# A nanobody against a bacterial plasmid stabilization system protein

The starting design is a 124-residue nanobody that lays its CDR3 loop along a strand of its target, a bacterial plasmid stabilization system protein, while CDR2 rests against a helix. Structures and outcomes here all come from computed predictions, and none from measurement.

Target sequence: MEFHIELTELALEMIGAIKDRREQQGIIHRIQKLKREPLQQGKPLTGDLKGLYSVRAVGQRYRVVYQVKSEKIIVVVVGVGRRKEGDKKDVYTLLKKLLERPDG

Starting design: QVQLQESGGGLVQAGGSLRLSCTTSGFTFSIYVMSWFRQAPGEEREFVGAIEWSGGTTDYADSVKGRFTISRDNAKNTFYLQMNSLKTEDTAVYYCAKTNRITDVSDSSFYNYWGQGTQVTVSS

Backbone model:
């Protein structure tokens, strides 16, 4: 069973901010693999990001954060960014703030 | 705000050529999967072709394969539809459209941003 893959506007903006085109393409290729068995590829997130999953991209430099809507057979990529634990630019820290915004 | 504006339509004789443009505003990444659709009077919107974000993969409806070419110019935030060997059955309003999906790009129901369209009329 292959899932449809959709990206939020936020996720597209985050990918678009990546200046290295080869890294950007590598992330896009990793996202495309989520069409098959998306729940088995990623690790479930906890806390404020509970209900979302993440996979590594471009080695271990990036995280792709996504939701699986199994009833609709859709993967929604909600964010992409670097993992920098303890840093305010860390992808999970940024997503916690941005996903709580009223317009987004 | 994502906005799409088609231009370049007009009247052309069968066998002729025409180039359509779709000018976009906003981040250029948001147009990675861009498509052209067309709609003749009394018909549903028909997929014409799509260009994926890699720039190297294009997909075309069988009815236009070999005659139409989609390309893009990232510096101008503009996508193009080059139409060659035009036939009277190519007469339609042509729309550019953007989707946040990377699968099933030929299905118009998955497109959430559409231009207003540009008329192409091919006379015999």
């Amino acid at each position: 069973m292959e899932f449809h893959i959709e990206l939020t506007e936020l996720a597209l903006e985050m990918i678009g901010a990546i200046k290295d085109r080869r890294e950007q393409q590598g992330i896009i290729h990793r996202i495309q693999k989520l069409k098959r068995e998306p729940l088995q590829q990623g690790k479930p997130l906890t806390g404020d990001l509970k209900g979302l999953y993440s996979v590594r991209a471009v080695g271990q430099r990036y995280r792709v954060v996504y939701q699986v809507k199994s009833e609709k057979i859709i993967v929604v990529v909600v964010g992409v960014g670097r993992r920098k634990e303890g840093d305010k630019k860390d992808v999970y820290t940024l997503l916690k703030k941005l996903l709580e915004r009223p317009d987004g | 705000q994502v906005q799409l504006q088609e231009s370049g339509g007009g009247l052309v004789q069968a066998g002729g050529s025409l180039r359509l443009s779709c000018t976009t505003s906003g981040f250029t990444f948001s147009i990675y999967v861009m498509s052209w659709f067309r709609q003749a009077p009394g018909e549903e919107r028909e997929f014409v072709g799509a260009i994926e974000w890699s720039g190297g993969t294009t997909d075309y409806a069988d009815s236009v394969k070999g005659r139409f070419t989609i390309s893009r110019d990232n510096a101008k935030n503009t996508f193009y539809l080059q139409m060659n060997s035009l036939k009277t059955e190519d007469t339609a309003v042509y729309y550019c459209a953007k989707t946040n999906r990377i699968t099933d790009v030929s299905d118009s129901s998955f497109y959430n941003y559409w231009g207003q369209g540009t008329q192409v009329t091919v006379s015999s």

Numbering is sequential along each chain, not by an antibody scheme. Binder N100 and I102 pair backbone to backbone with target L7 and I5, and binder T103 and D104 hydrogen bond to target I5 and H4. Binder K98 and R101 form salt bridges with target E9 and E6, while W53 leans on target I28.

Each round makes replacements in the incumbent, the best design so far. Residues belong to the binder unless marked as the target's.

## The target strand and the CDR2 flank

Q: What is the expected effect of W53->N/R101->A/F110->Y on binding?

A: It is expected to enhance binding greatly, and this variant becomes the incumbent. N53 gives up the contact with target I28, and A101 loses the salt bridge to target E6. However, Y110 settles against target H4, where F110 had no stable contact, and T103 gains hydrogen bonds to that histidine. Engaging it may outweigh the losses, though no single replacement can be credited.

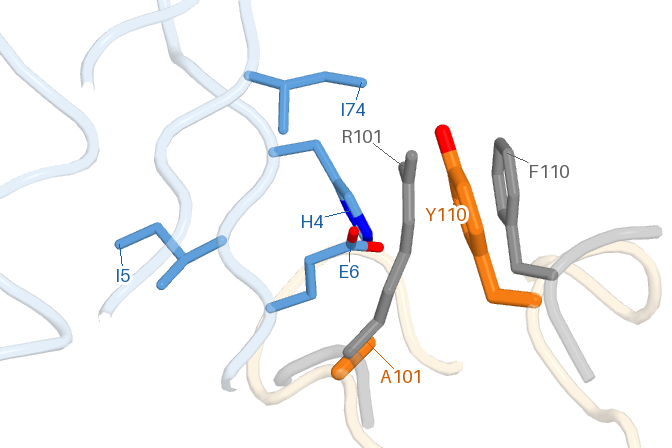
R101->A/F110->Y near target H4, I5 and E6, with old side chains gray, new ones orange and target residues blue. Throughout, dashed lines are the polar contacts of just the one model drawn; the discussion ignores those that don't recur across predictions.

Q: How is the thermodynamic favourability of binding affected by E52->Y/T103->V?

A: It is predicted to fall sharply, so the incumbent stays. E52 only grazes target Q32, but T103 hydrogen bonds to target H4 and the backbone of target I5. The variant has no reliable pose. Valine has threonine's shape without its hydroxyl, which may be the cause, although the bulkier Y52 could contribute.

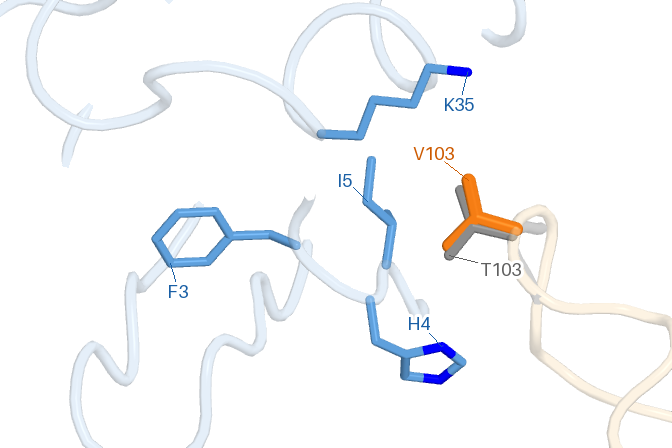
T103->V, overlaid on the incumbent's pose, near target F3, H4 and I5.

Q: What does S54->G/T103->R do to binding?

A: It greatly weakens predicted binding and is dropped. S54 bonds to target Q25 through its backbone and T103 holds the target strand, whereas the variant cannot be placed with confidence. Glycine may loosen CDR2, and arginine is probably too long to reproduce threonine's close hydrogen bonds.

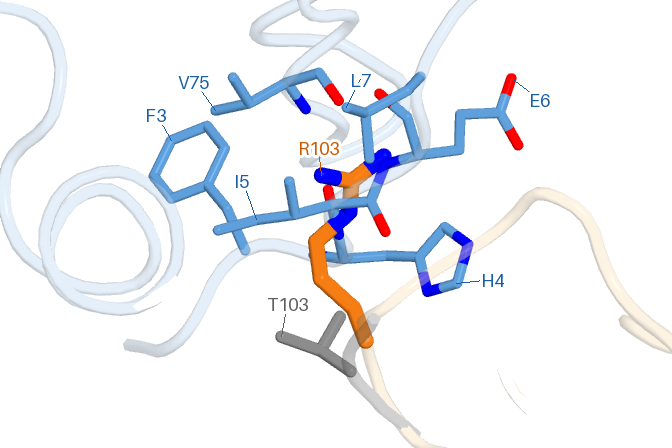
T103->R, overlaid on the incumbent's pose, near target H4, I5 and E6.

Q: Imagine a binder that differs from the incumbent only by S54->M/I102->V. How would its affinity compare?

A: Its predicted affinity is higher, and it becomes the incumbent. M54 packs against target I15 and Q24, where serine offered a backbone bond to target Q25. V102 keeps the strand pairing, loses target I31 and adds a backbone bond to target Q32. Y32 gains packing on target E9, while T103 loses its backbone bond to target H4. Methionine's nonpolar reach plausibly helps, but the two replacements cannot be separated.

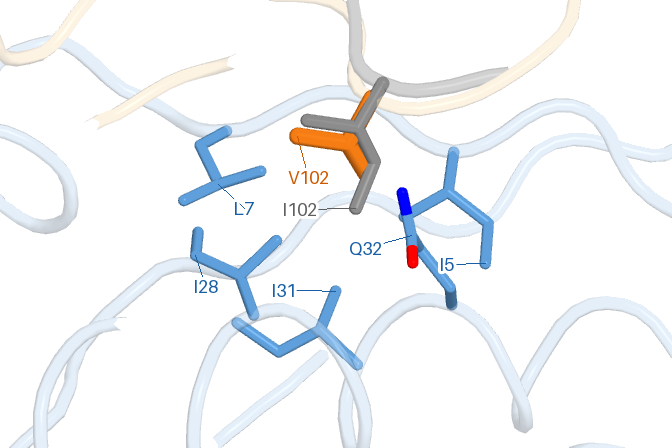
I102->V among target I5, L7, I31 and Q32.

## Around target E9 and H4

Q: Is N53->Y/N100->S likely to hurt the interaction?

A: Yes, it is predicted to hurt badly, and the incumbent stands. Neither residue at position 53 makes a lasting contact. S100 keeps the bonds to target L7 but loses asparagine's hydrogen bond to target E9 and its packing on target L12, presumably because it is shorter. The binder also shifts, losing the packing of Y32 on target E9 and M54 on target I15.

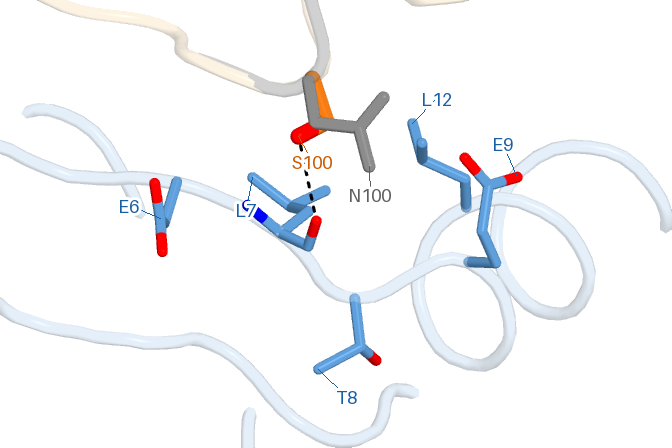
N100->S beside target L7, E9 and L12.

Q: Is the N53->G/T103->V/Y110->E variant a poorer binder than the incumbent?

A: Yes, it is predicted to be far poorer and is set aside. N53 has no firm contact to lose, but T103 bonds to target I5 and Y110 covers target H4. No dependable pose emerges. T103->V has now fared badly with different partners, which points toward the missing hydroxyl, though losing the ring at 110 may matter too.

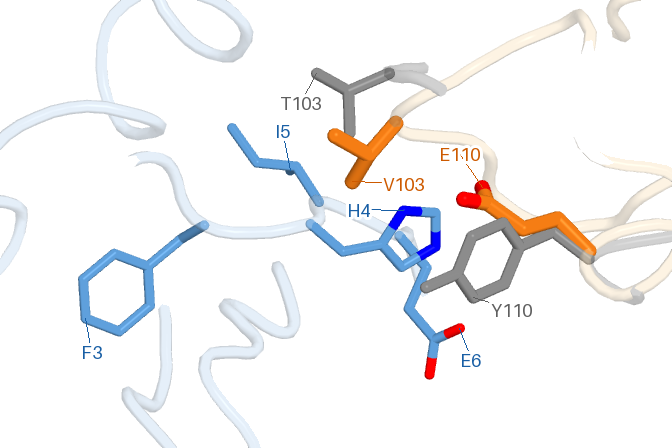
T103->V/Y110->E, overlaid on the incumbent's pose, near target H4 and I5.

Q: What effect on binding is expected from N53->P/Y110->N?

A: Binding is expected to diminish greatly, so neither replacement is kept. P53 gains a contact with target I28, but N110 only brushes target H4. The pose moves, and packing on target E9 and I15 is lost. A small amide probably cannot cover the histidine as an aromatic ring does.

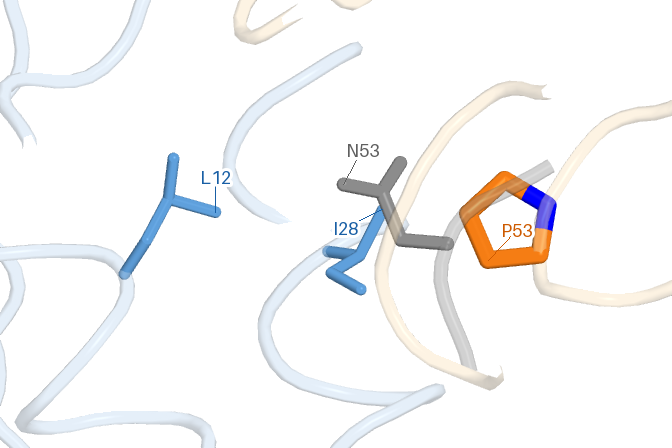
N53->P near target L12 and I28.

Q: How does G56->R/N100->T affect the favourability of binding?

A: Computed favourability drops steeply, and the incumbent remains. R56 rests on target Q25, which glycine hardly reached. T100 retains target L7 and L12 but lacks the hydrogen bond to target E9, and M54 slips off target I15. Serine at 100 loses the same bond, suggesting that asparagine's amide matters.

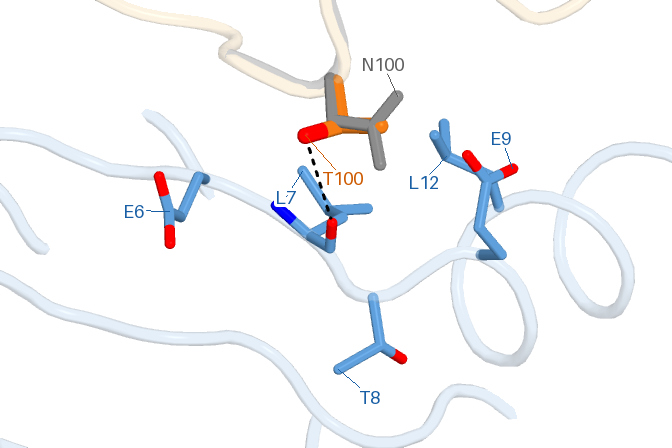
N100->T beside target L7, E9 and L12.

Q: What happens to binding with Y32->K/Y110->F?

A: Modelled binding becomes much weaker, and the variant is discarded. K32 trades tyrosine's hydrogen bond and packing with target E9 for a salt bridge, while still touching target L12. F110 stays against target H4, but M54 loses target I15. The charge pair apparently does not repay what is lost, though either tyrosine could be the important one.

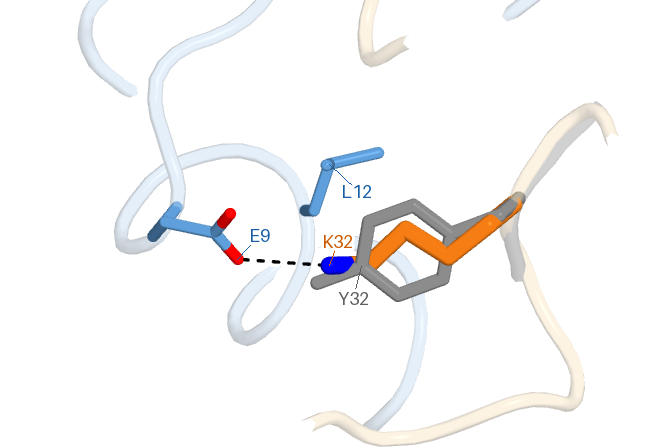
Y32->K facing target E9 and L12.

## Between the target strand and helices

Q: How would affinity compare if the incumbent carried M54->D/T103->M?

A: Predicted affinity is much lower, so nothing is carried forward. M54 lies against target I15 and Q24, and T103 bonds to the backbone of target I5. The variant finds no convincing placement. Aspartate brings charge to a partly nonpolar patch and methionine has no hydroxyl, so either could be responsible.

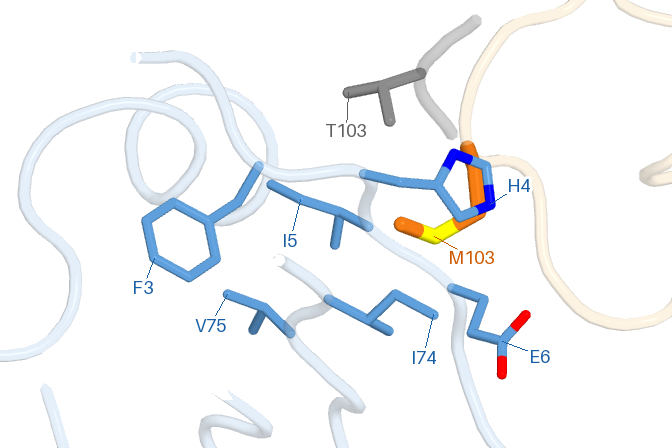
T103->M, overlaid on the incumbent's pose, near target H4, I5 and I74.

Q: Would V102->M/D104->H be likely to harm the interaction?

A: Yes, the predicted harm is large, and the incumbent holds. M102 reaches further, to target I28 and I31, but loses the backbone bond to target Q32. H104 gives up aspartate's hydrogen bond to target H4, and packing on target E9 and I15 also goes. The longer side chain may wedge the surfaces apart, or the loss at 104 may dominate.

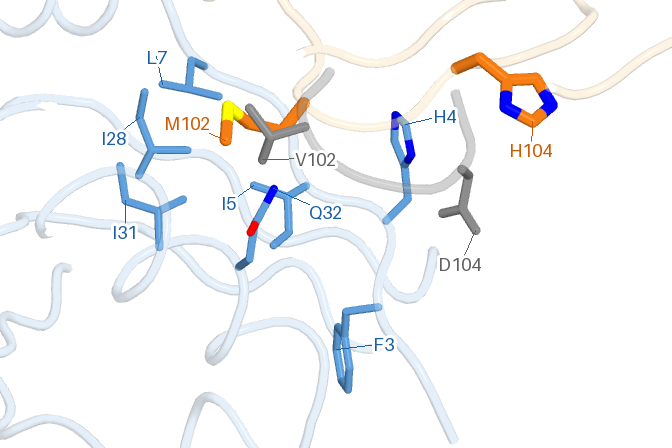
V102->M/D104->H among target H4, I5, I28, I31 and Q32.

Q: Does A101->N/V102->N make a poorer binder than the incumbent?

A: Yes, a far poorer one by prediction, and it is not kept. A101 merely skims the target strand, whereas V102 nestles against target I5, L7 and Q32. The variant's pose is uncertain. Burying a polar amide in this largely hydrophobic site is a likely cost.

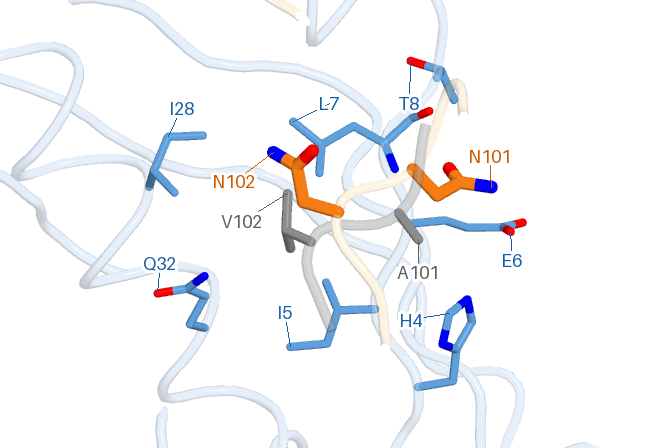
A101->N/V102->N, overlaid on the incumbent's pose, near target I5, E6, L7 and Q32.

## CDR1, CDR2 and the target helices

Q: What is F29->L/I31->L expected to do to binding?

A: It is expected to enhance binding, and the variant becomes the incumbent. Position 29 has no persistent target contact before or after. I31 packed against target L12, while L31 only grazes target L12 and G16. T103 regains its backbone bond to target H4, but the local contacts do not explain the improvement.

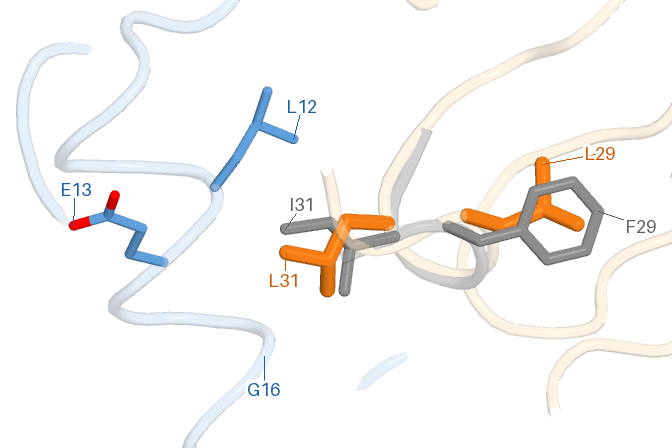
F29->L/I31->L with target L12, E13 and G16.

Q: How does the favourability of binding respond to G55->H/V102->S?

A: It is computed to go far down, leaving the incumbent in place. G55 bonds through its backbone to target Q25, and V102 packs against target I5 and L7. The variant yields no trustworthy pose. Serine is probably too small and polar for that site, and histidine may strain the CDR2 turn.

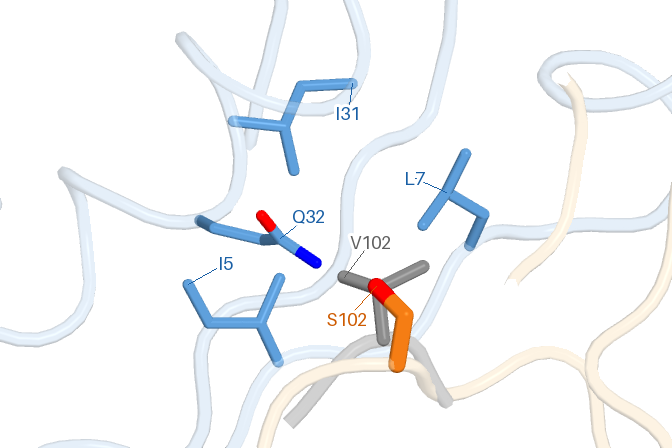
V102->S, overlaid on the incumbent's pose, among target I5, L7, I31 and Q32.

Q: What does M54->F/Y110->S do to binding?

A: It weakens predicted binding severely and is rejected. F54 keeps methionine's packing partners and adds target L12 and G16, but S110 leaves target H4. The CDR2 backbone bonds to target Q25 disappear, as do the N100 bond and Y32 packing with target E9. Wider contact at one spot seemingly cannot offset losses across the interface.

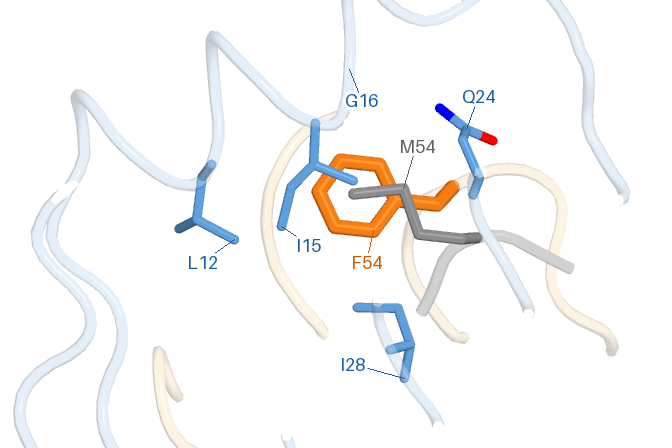
M54->F among target L12, I15, G16, Q24 and I28.

## The CDR3 pairing at target I5 and L7

Q: Suppose only N100->V/T103->I separates a variant from the incumbent. How would its affinity compare?

A: Its modelled affinity is far lower, and the incumbent is retained. The side chains of N100 and T103 hydrogen bond to target E9 and the backbone of target L7 and I5. Nonpolar replacements cannot make those bonds, which may be why no clear pose appears.

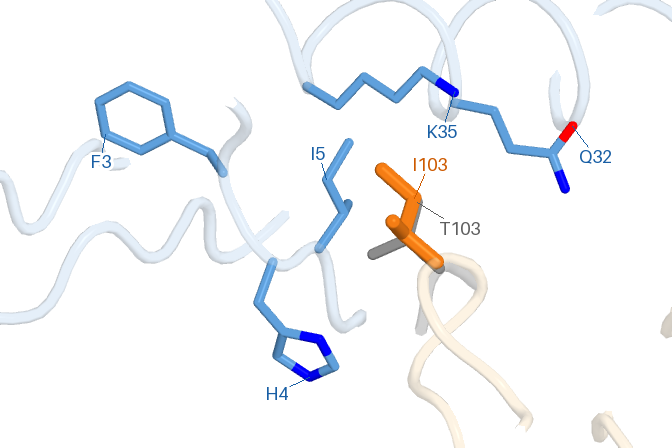
T103->I, overlaid on the incumbent's pose, near target H4, I5 and Q32.

Q: Is M54->Y/G55->T/N100->W likely to hurt the interaction?

A: Yes, it is predicted to hurt greatly and is not adopted. In the incumbent, M54 and G55 hold target Q25 through their backbones, and N100 fits beside target L7, E9 and L12. The variant cannot be reliably positioned. All three replacements add bulk, so crowding is plausible.

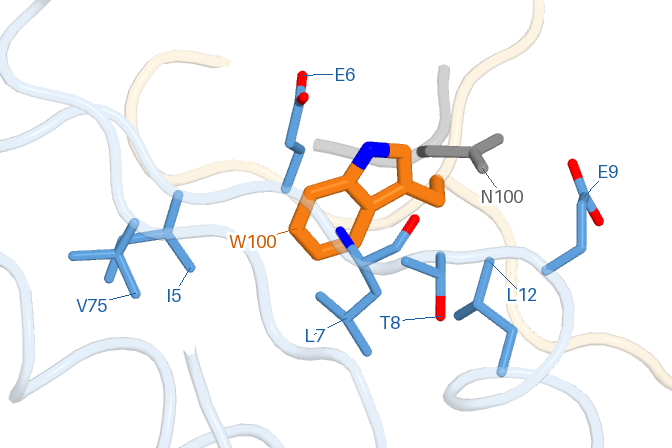
N100->W, overlaid on the incumbent's pose, near target L7, E9 and L12.

## The whole interface

The best design carries F29->L/I31->L/W53->N/S54->M/R101->A/I102->V/F110->Y. It is predicted to bind far better than the starting design, with a confidently modelled interface.

Final design: QVQLQESGGGLVQAGGSLRLSCTTSGFTLSLYVMSWFRQAPGEEREFVGAIENMGGTTDYADSVKGRFTISRDNAKNTFYLQMNSLKTEDTAVYYCAKTNAVTDVSDSSYYNYWGQGTQVTVSS

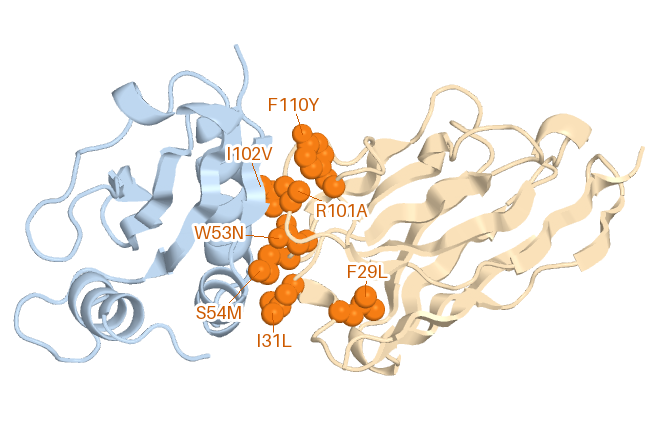
The final complex, with the target pale blue, the binder pale orange and side chains that differ from the start as orange spheres.

The predictions favor a CDR3 that pairs with the target strand at I5 and L7, supported by closely fitting side chains. Position 100 does best with asparagine, whose amide reaches target E9, and position 102 with a compact, branched hydrophobic residue such as valine. Position 103 suits threonine, whose hydroxyl bonds to the target backbone. D104 and the aromatic Y110 engage target H4.

On the helices, the predictions favor Y32 against target E9 and L12, a flexible, nonpolar M54 against target I15, Q24 and I28, and G55 beside target Q25. The starting salt bridge to target E6 appears dispensable.

Because every round combines replacements, these preferences remain inferences. The predictions argue against removing the hydroxyl at 103, replacing asparagine at 100, putting polar or long side chains at 102, adding charge or a ring at 54, or losing the ring at 110.